The starting design is a 72-residue minibinder that lays its second and third helices against the strands and a helix of a bacterial PhnB-like domain-containing protein.

Target: MTIQTTTHLNFRGDARQALEFYQSVFGGHTVINTYADFGMPADVPGSDKVVFGLVAAENGFRVMGYDIPGETEGAIAGGGSTRRENGVTITDQALFVSLGSDTLEELRGYWDALAVDAVIVEPLAASAWSTGFGMLTDRFGVTWSISVTA

Starting design: QLPPEVREILRDAFLLRGDDMSPDQVRNLLTQIATSFDLTTPEEFEELRELFKEAREEVRAARREARRRRRQ

The binder's Val26, Leu30, Arg49 and Phe52 gather around the target's Phe38, while its Leu30, Ada34 position and Phe45 cover the target's own Phe52. In the loop between the two helices, binder Asp38 forms a salt bridge with target Arg62.

Every structure and change in binding here is computed, with nothing measured. Each round mutates the parent sequence, the best design so far.

## Round 1: P42M and R49F

With P42M and R49F, the binder underperforms the starting design in silico. Its Pro42 rests on target Val31, and its Arg49 hydrogen-bonds to target Asn33 while lying against Asp37 and Phe38. Phenylalanine cannot make that bond, a possible cost, but the variant has no reliable placement and neither mutation is tested alone.

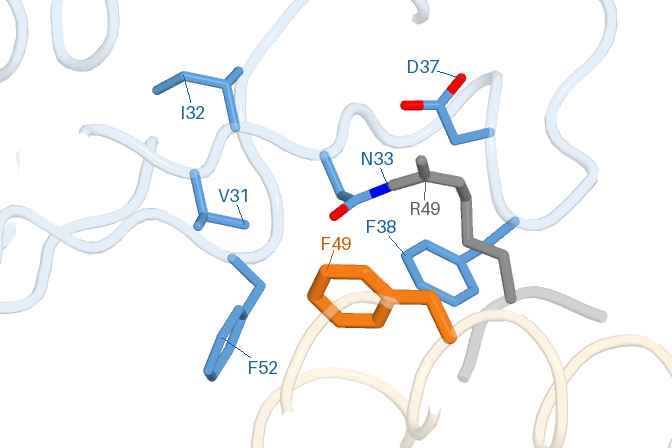
R49F near target Asn33, Asp37 and Phe38, with the old side chain gray, the new one orange and target residues blue. Dashes in these pictures mark polar contacts in a single prediction; the description keeps to bonds found in a majority of the models.

## Round 2: P42I and F52V

P42I and F52V together are predicted to weaken binding. They replace the proline on target Val31 and an aromatic ring on target Phe38. Valine may be too short to stand in for that ring, though the modelled complex is too uncertain to tell.

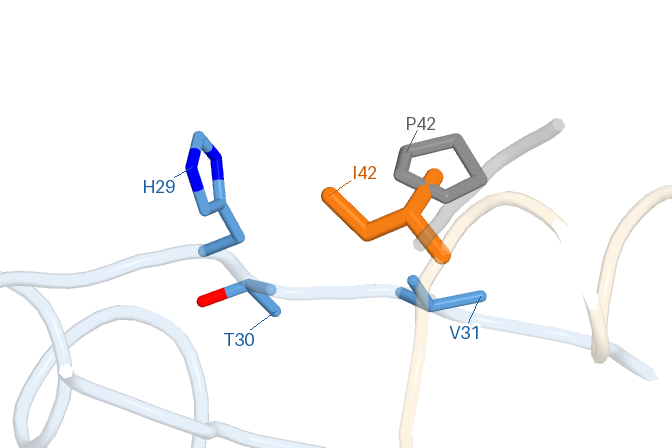
P42I beside target His29, Thr30 and Val31.

## Round 3: L30F and F52G

The variant carrying L30F and F52G underperforms in silico. Both original side chains touch target Phe38. A ring at binder position 30 could crowd it, while glycine removes a side chain and tends to destabilize helices. Without a dependable pose, both explanations remain conjecture.

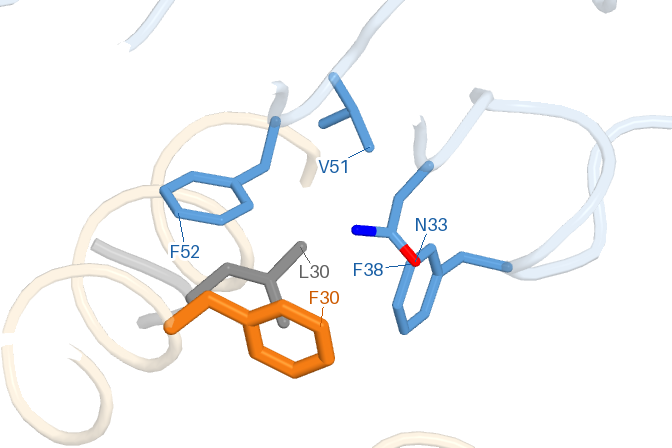
L30F among target Phe38, Val51 and Phe52.

## Round 4: T31Y

T31Y leaves predicted binding about the same. Tyrosine keeps threonine's contact with target His8 and extends to Met64, and binder Pro42 picks up target His29. The added contact brings no clear benefit, so the starting design remains the parent sequence.

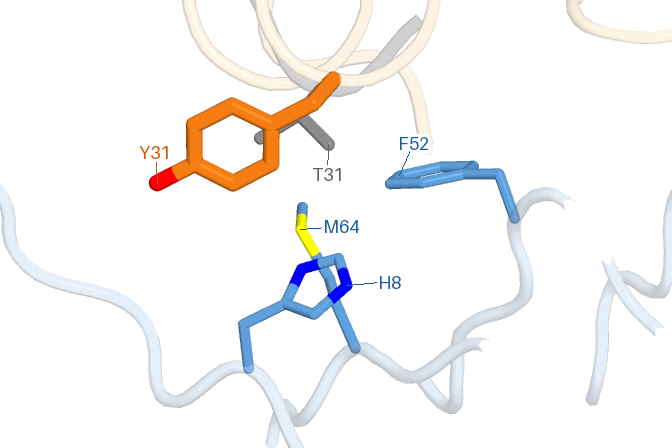
T31Y near target His8, Phe52 and Met64.

## Round 5: R27M and R56Y

Combining R27M with R56Y roughly matches the parent sequence in silico. Methionine retains arginine's contact with target Tyr66 and adds Val51. At binder position 56, arginine only grazes target Phe38 and Gly39, and tyrosine finds no lasting partner. Neither mutation is kept.

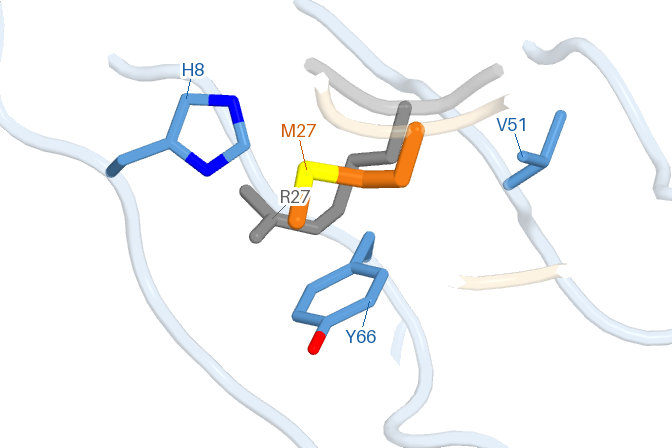
R27M beside target Val51 and Tyr66.

## Round 6: V26R

With V26R, the binder is predicted to bind more tightly. Valine lies against target Phe38 and Val51, whereas arginine hydrogen-bonds to the Phe38 backbone and touches Gly39. A long donor reaching a carbonyl at the end of the target's helix may explain the gain. Elsewhere, binder Pro42 and Leu48 meet target His29 and Phe38, respectively, and binder Thr31 eases off target His8. V26R enters the parent sequence.

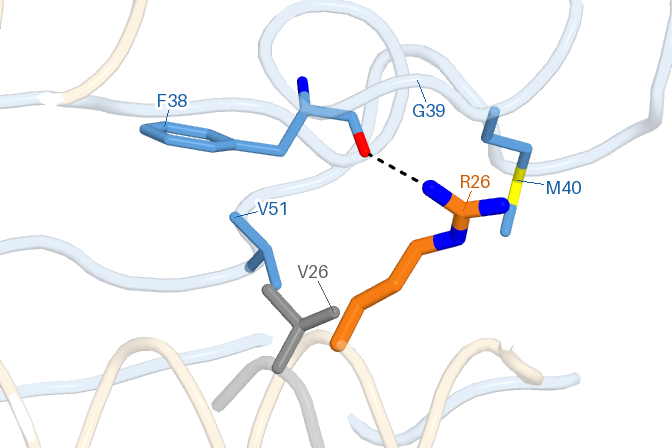
V26R near target Phe38, Gly39 and Val51.

## Round 7: T31A and T40Q

Adding T31A and T40Q weakens predicted binding. Binder position 31 still only brushes target His8 and Phe52, and binder position 40 keeps its backbone hydrogen bond to target His29. The contacts do not explain the loss, and both threonines stay.

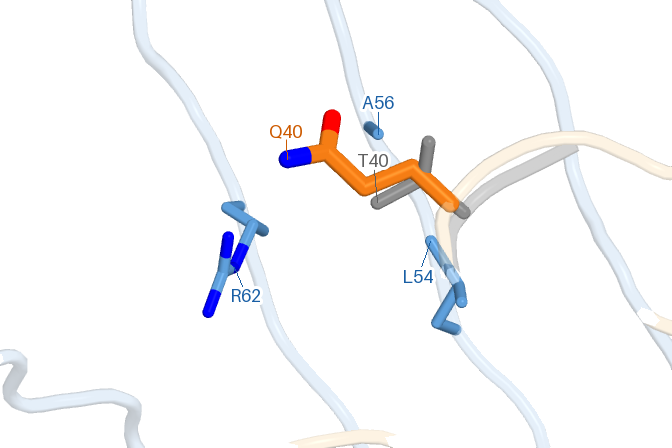
T40Q near target Leu54, Ala56 and Arg62.

## Round 8: T41G and R56M

T41G with R56M underperforms the parent sequence in silico. Both original residues are peripheral, binder Thr41 skimming target His29 and Val31, and binder Arg56 skimming target Gly39. Glycine might loosen the binder's loop, but the variant cannot be placed well enough to judge.

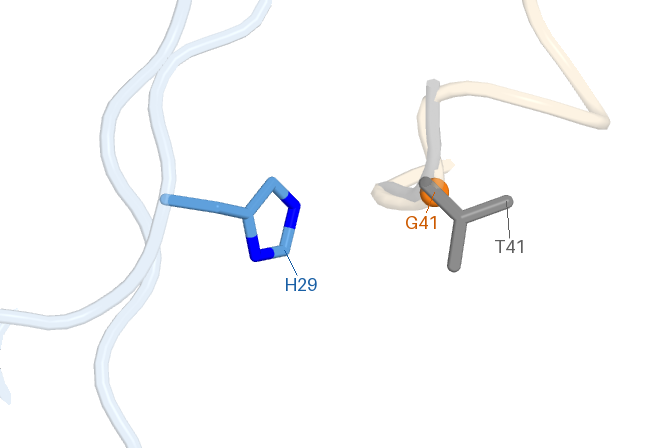
T41G beside target His29.

## Round 9: R27H

R27H outperforms the parent sequence in silico. Like arginine, histidine lies against target Tyr66, but it turns simple contact with target Val51 into a hydrogen bond to the backbone. The compact polar ring seems well sized to reach this strand. Binder Asp24 also meets target Pro69, and the mutation is carried forward.

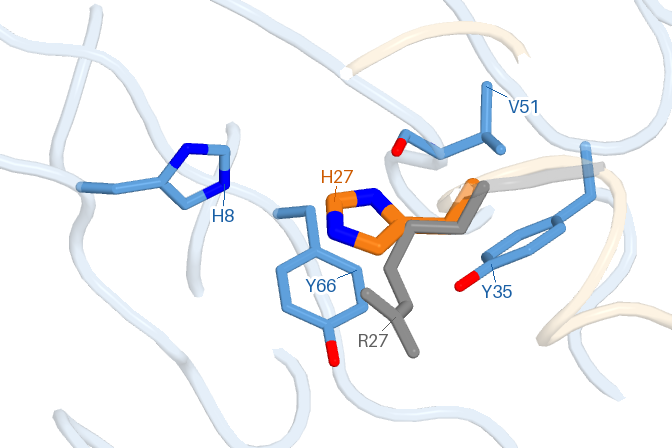
R27H near target Val51 and Tyr66.

## Round 10: L30I and L48F

L30I and L48F together tighten predicted binding, and both are kept. Their partners are unchanged: target Phe38, Val51 and Phe52 for isoleucine, and target Phe38 for phenylalanine. A closer hydrophobic fit is plausible, though the credit cannot be divided. Binder Arg26 also shifts its packing from target Gly39 to Phe38, and binder Arg56 gains a hydrogen bond to the target's Gly39 backbone.

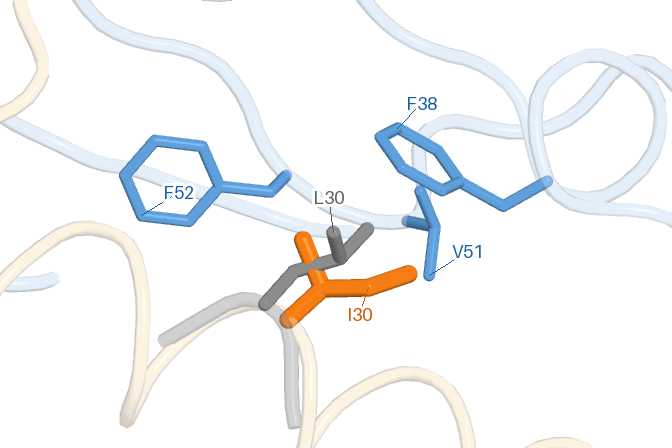
L30I among target Phe38, Val51 and Phe52.

## Round 11: D38G and F45M

With D38G and F45M, the binder is predicted to bind far more weakly. Glycine gives up the salt bridge to target Arg62. Methionine keeps target Val31 and Phe52 but trades Leu54 for Phe38, and binder Arg26 stops packing against target Phe38. Losing both a charge pair and a ring probably matters, but this round cannot separate them.

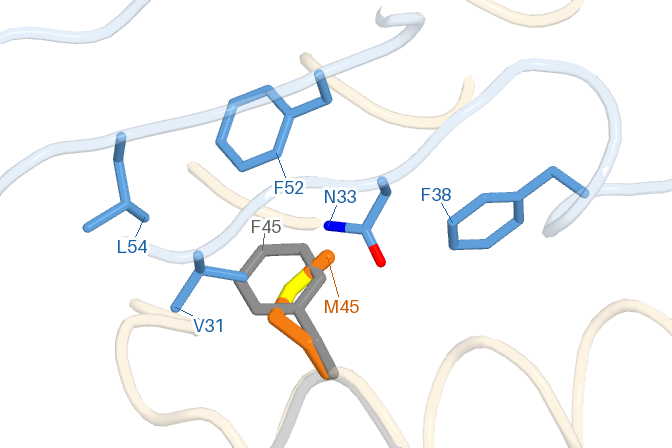
F45M near target Val31, Phe38, Phe52 and Leu54.

## Round 12: D24Y and R56Q

The pair D24Y and R56Q outperforms in silico and joins the parent sequence. Tyrosine touches target Pro69 as aspartate did, perhaps more favorably, since aromatic rings stack well on proline. Glutamine preserves the hydrogen bond to the target's Gly39 backbone, and binder Lys53 now touches that glycine. Binder Arg26 and Thr31 lose packing against target Phe38 and His8, respectively. Either mutation could drive the gain.

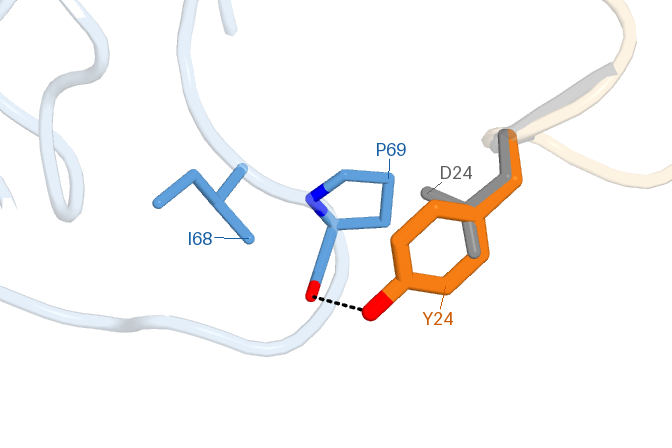
D24Y beside target Ile68 and Pro69.

## Round 13: R26W

R26W makes little difference to predicted binding. Tryptophan spreads over target Tyr35, Phe38, Gly39 and Met40, but the hydrogen bonds from binder positions 26 and 56 to the target's backbone disappear. Broader packing may just offset those losses. Arginine stays.

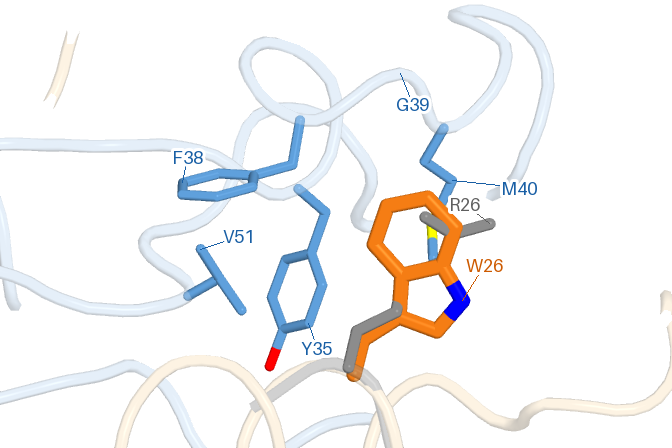
R26W near target Tyr35, Phe38, Gly39 and Met40.

## Round 14: L39F and F45Y

L39F plus F45Y comes out about level with the parent sequence in silico. Binder position 39 remains at the fringe of target Leu54, and tyrosine covers target Val31, Phe52 and Leu54 just as phenylalanine does. The extra hydroxyl appears tolerated, but neither mutation is adopted.

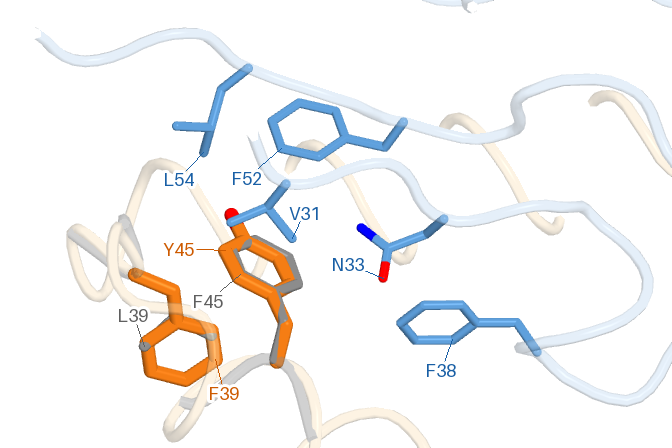
F45Y and L39F with target Val31, Phe52 and Leu54.

## Round 15: T41M

After T41M, predicted binding is essentially unchanged. Methionine settles against target His29, which threonine hardly reaches. This edge contact may be too exposed to add much, and threonine is retained.

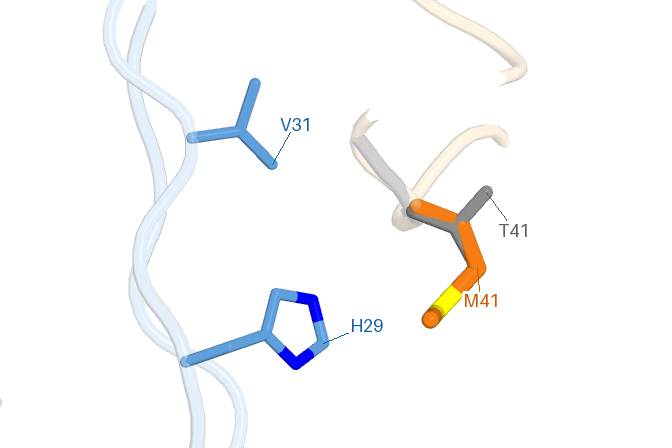
T41M beside target His29 and Val31.

## Round 16: F45M

On its own, F45M underperforms in silico. Methionine holds target Val31 and Phe52 but loses Leu54, which binder Thr40 now touches. A flat ring probably spans these strands better than a flexible chain. The drop is smaller than in round 11, suggesting that D38G added to that loss.

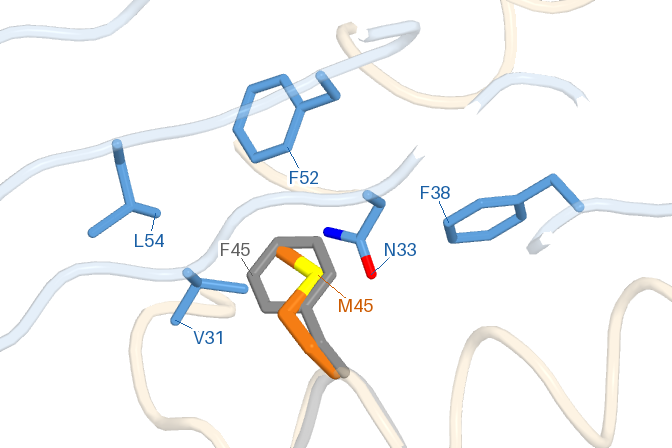
F45M among target Val31, Phe52 and Leu54.

## Round 17: T41S

T41S is about neutral in silico and is not kept. Serine, like threonine, makes only glancing contact with target His29 and Val31, so the methyl group seems dispensable.

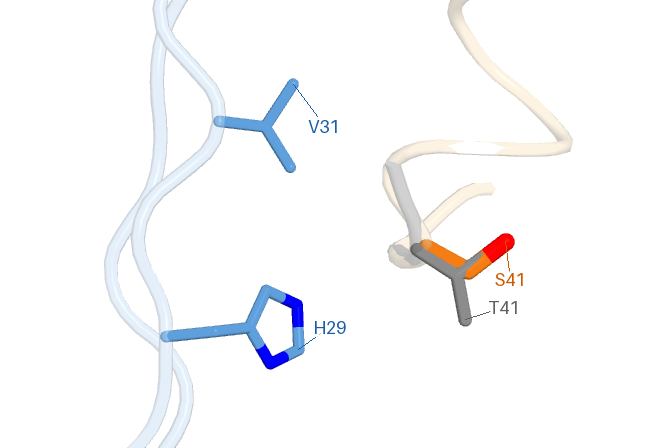
T41S near target His29 and Val31.

## The final design

The best design is the one from round 12, carrying D24Y, V26R, R27H, L30I, L48F and R56Q. It is predicted to bind far more tightly than the starting design, through a confidently modelled interface.

Final design: QLPPEVREILRDAFLLRGDDMSPYQRHNLITQIATSFDLTTPEEFEEFRELFKEAQEEVRAARREARRRRRQ

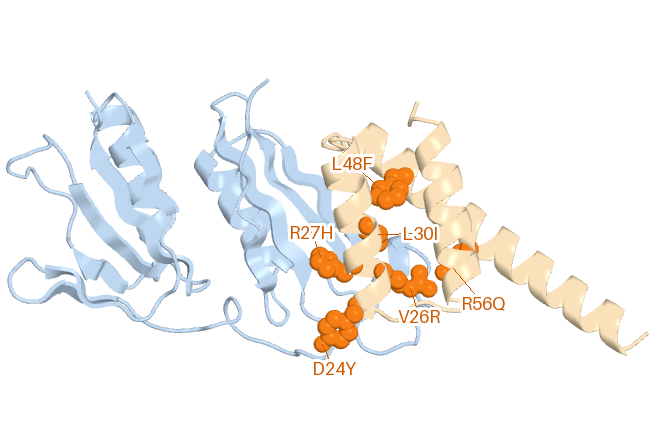
The final complex, with the target pale blue, the binder pale orange and side chains that differ from the start as orange spheres.

## What this target wants

The predictions favor a hydrophobic center over target Phe38 and Phe52, built from a branched aliphatic residue at binder position 30 and aromatic rings at 45, 48 and 52. The case for a ring is clearest at 45, where tyrosine also appears acceptable.

Around that center, they favor side chains that hydrogen-bond to the target's backbone: arginine at binder position 26 for target Phe38, and histidine at 27 for target Val51, each supported by a single mutation. Binder Tyr24 on target Pro69 and binder Gln56 on target Gly39 are supported only as a pair. Binder Asp38 opposite target Arg62 appears worth preserving, as, less certainly, do binder Pro42 and Arg49.

The predictions argue against methionine at binder position 45 and against glycine at 38, 41 or 52, although each glycine comes with a second mutation. Extra contact alone is not enough: larger side chains at binder positions 26, 31 and 41 can touch more of the target without improving predicted binding.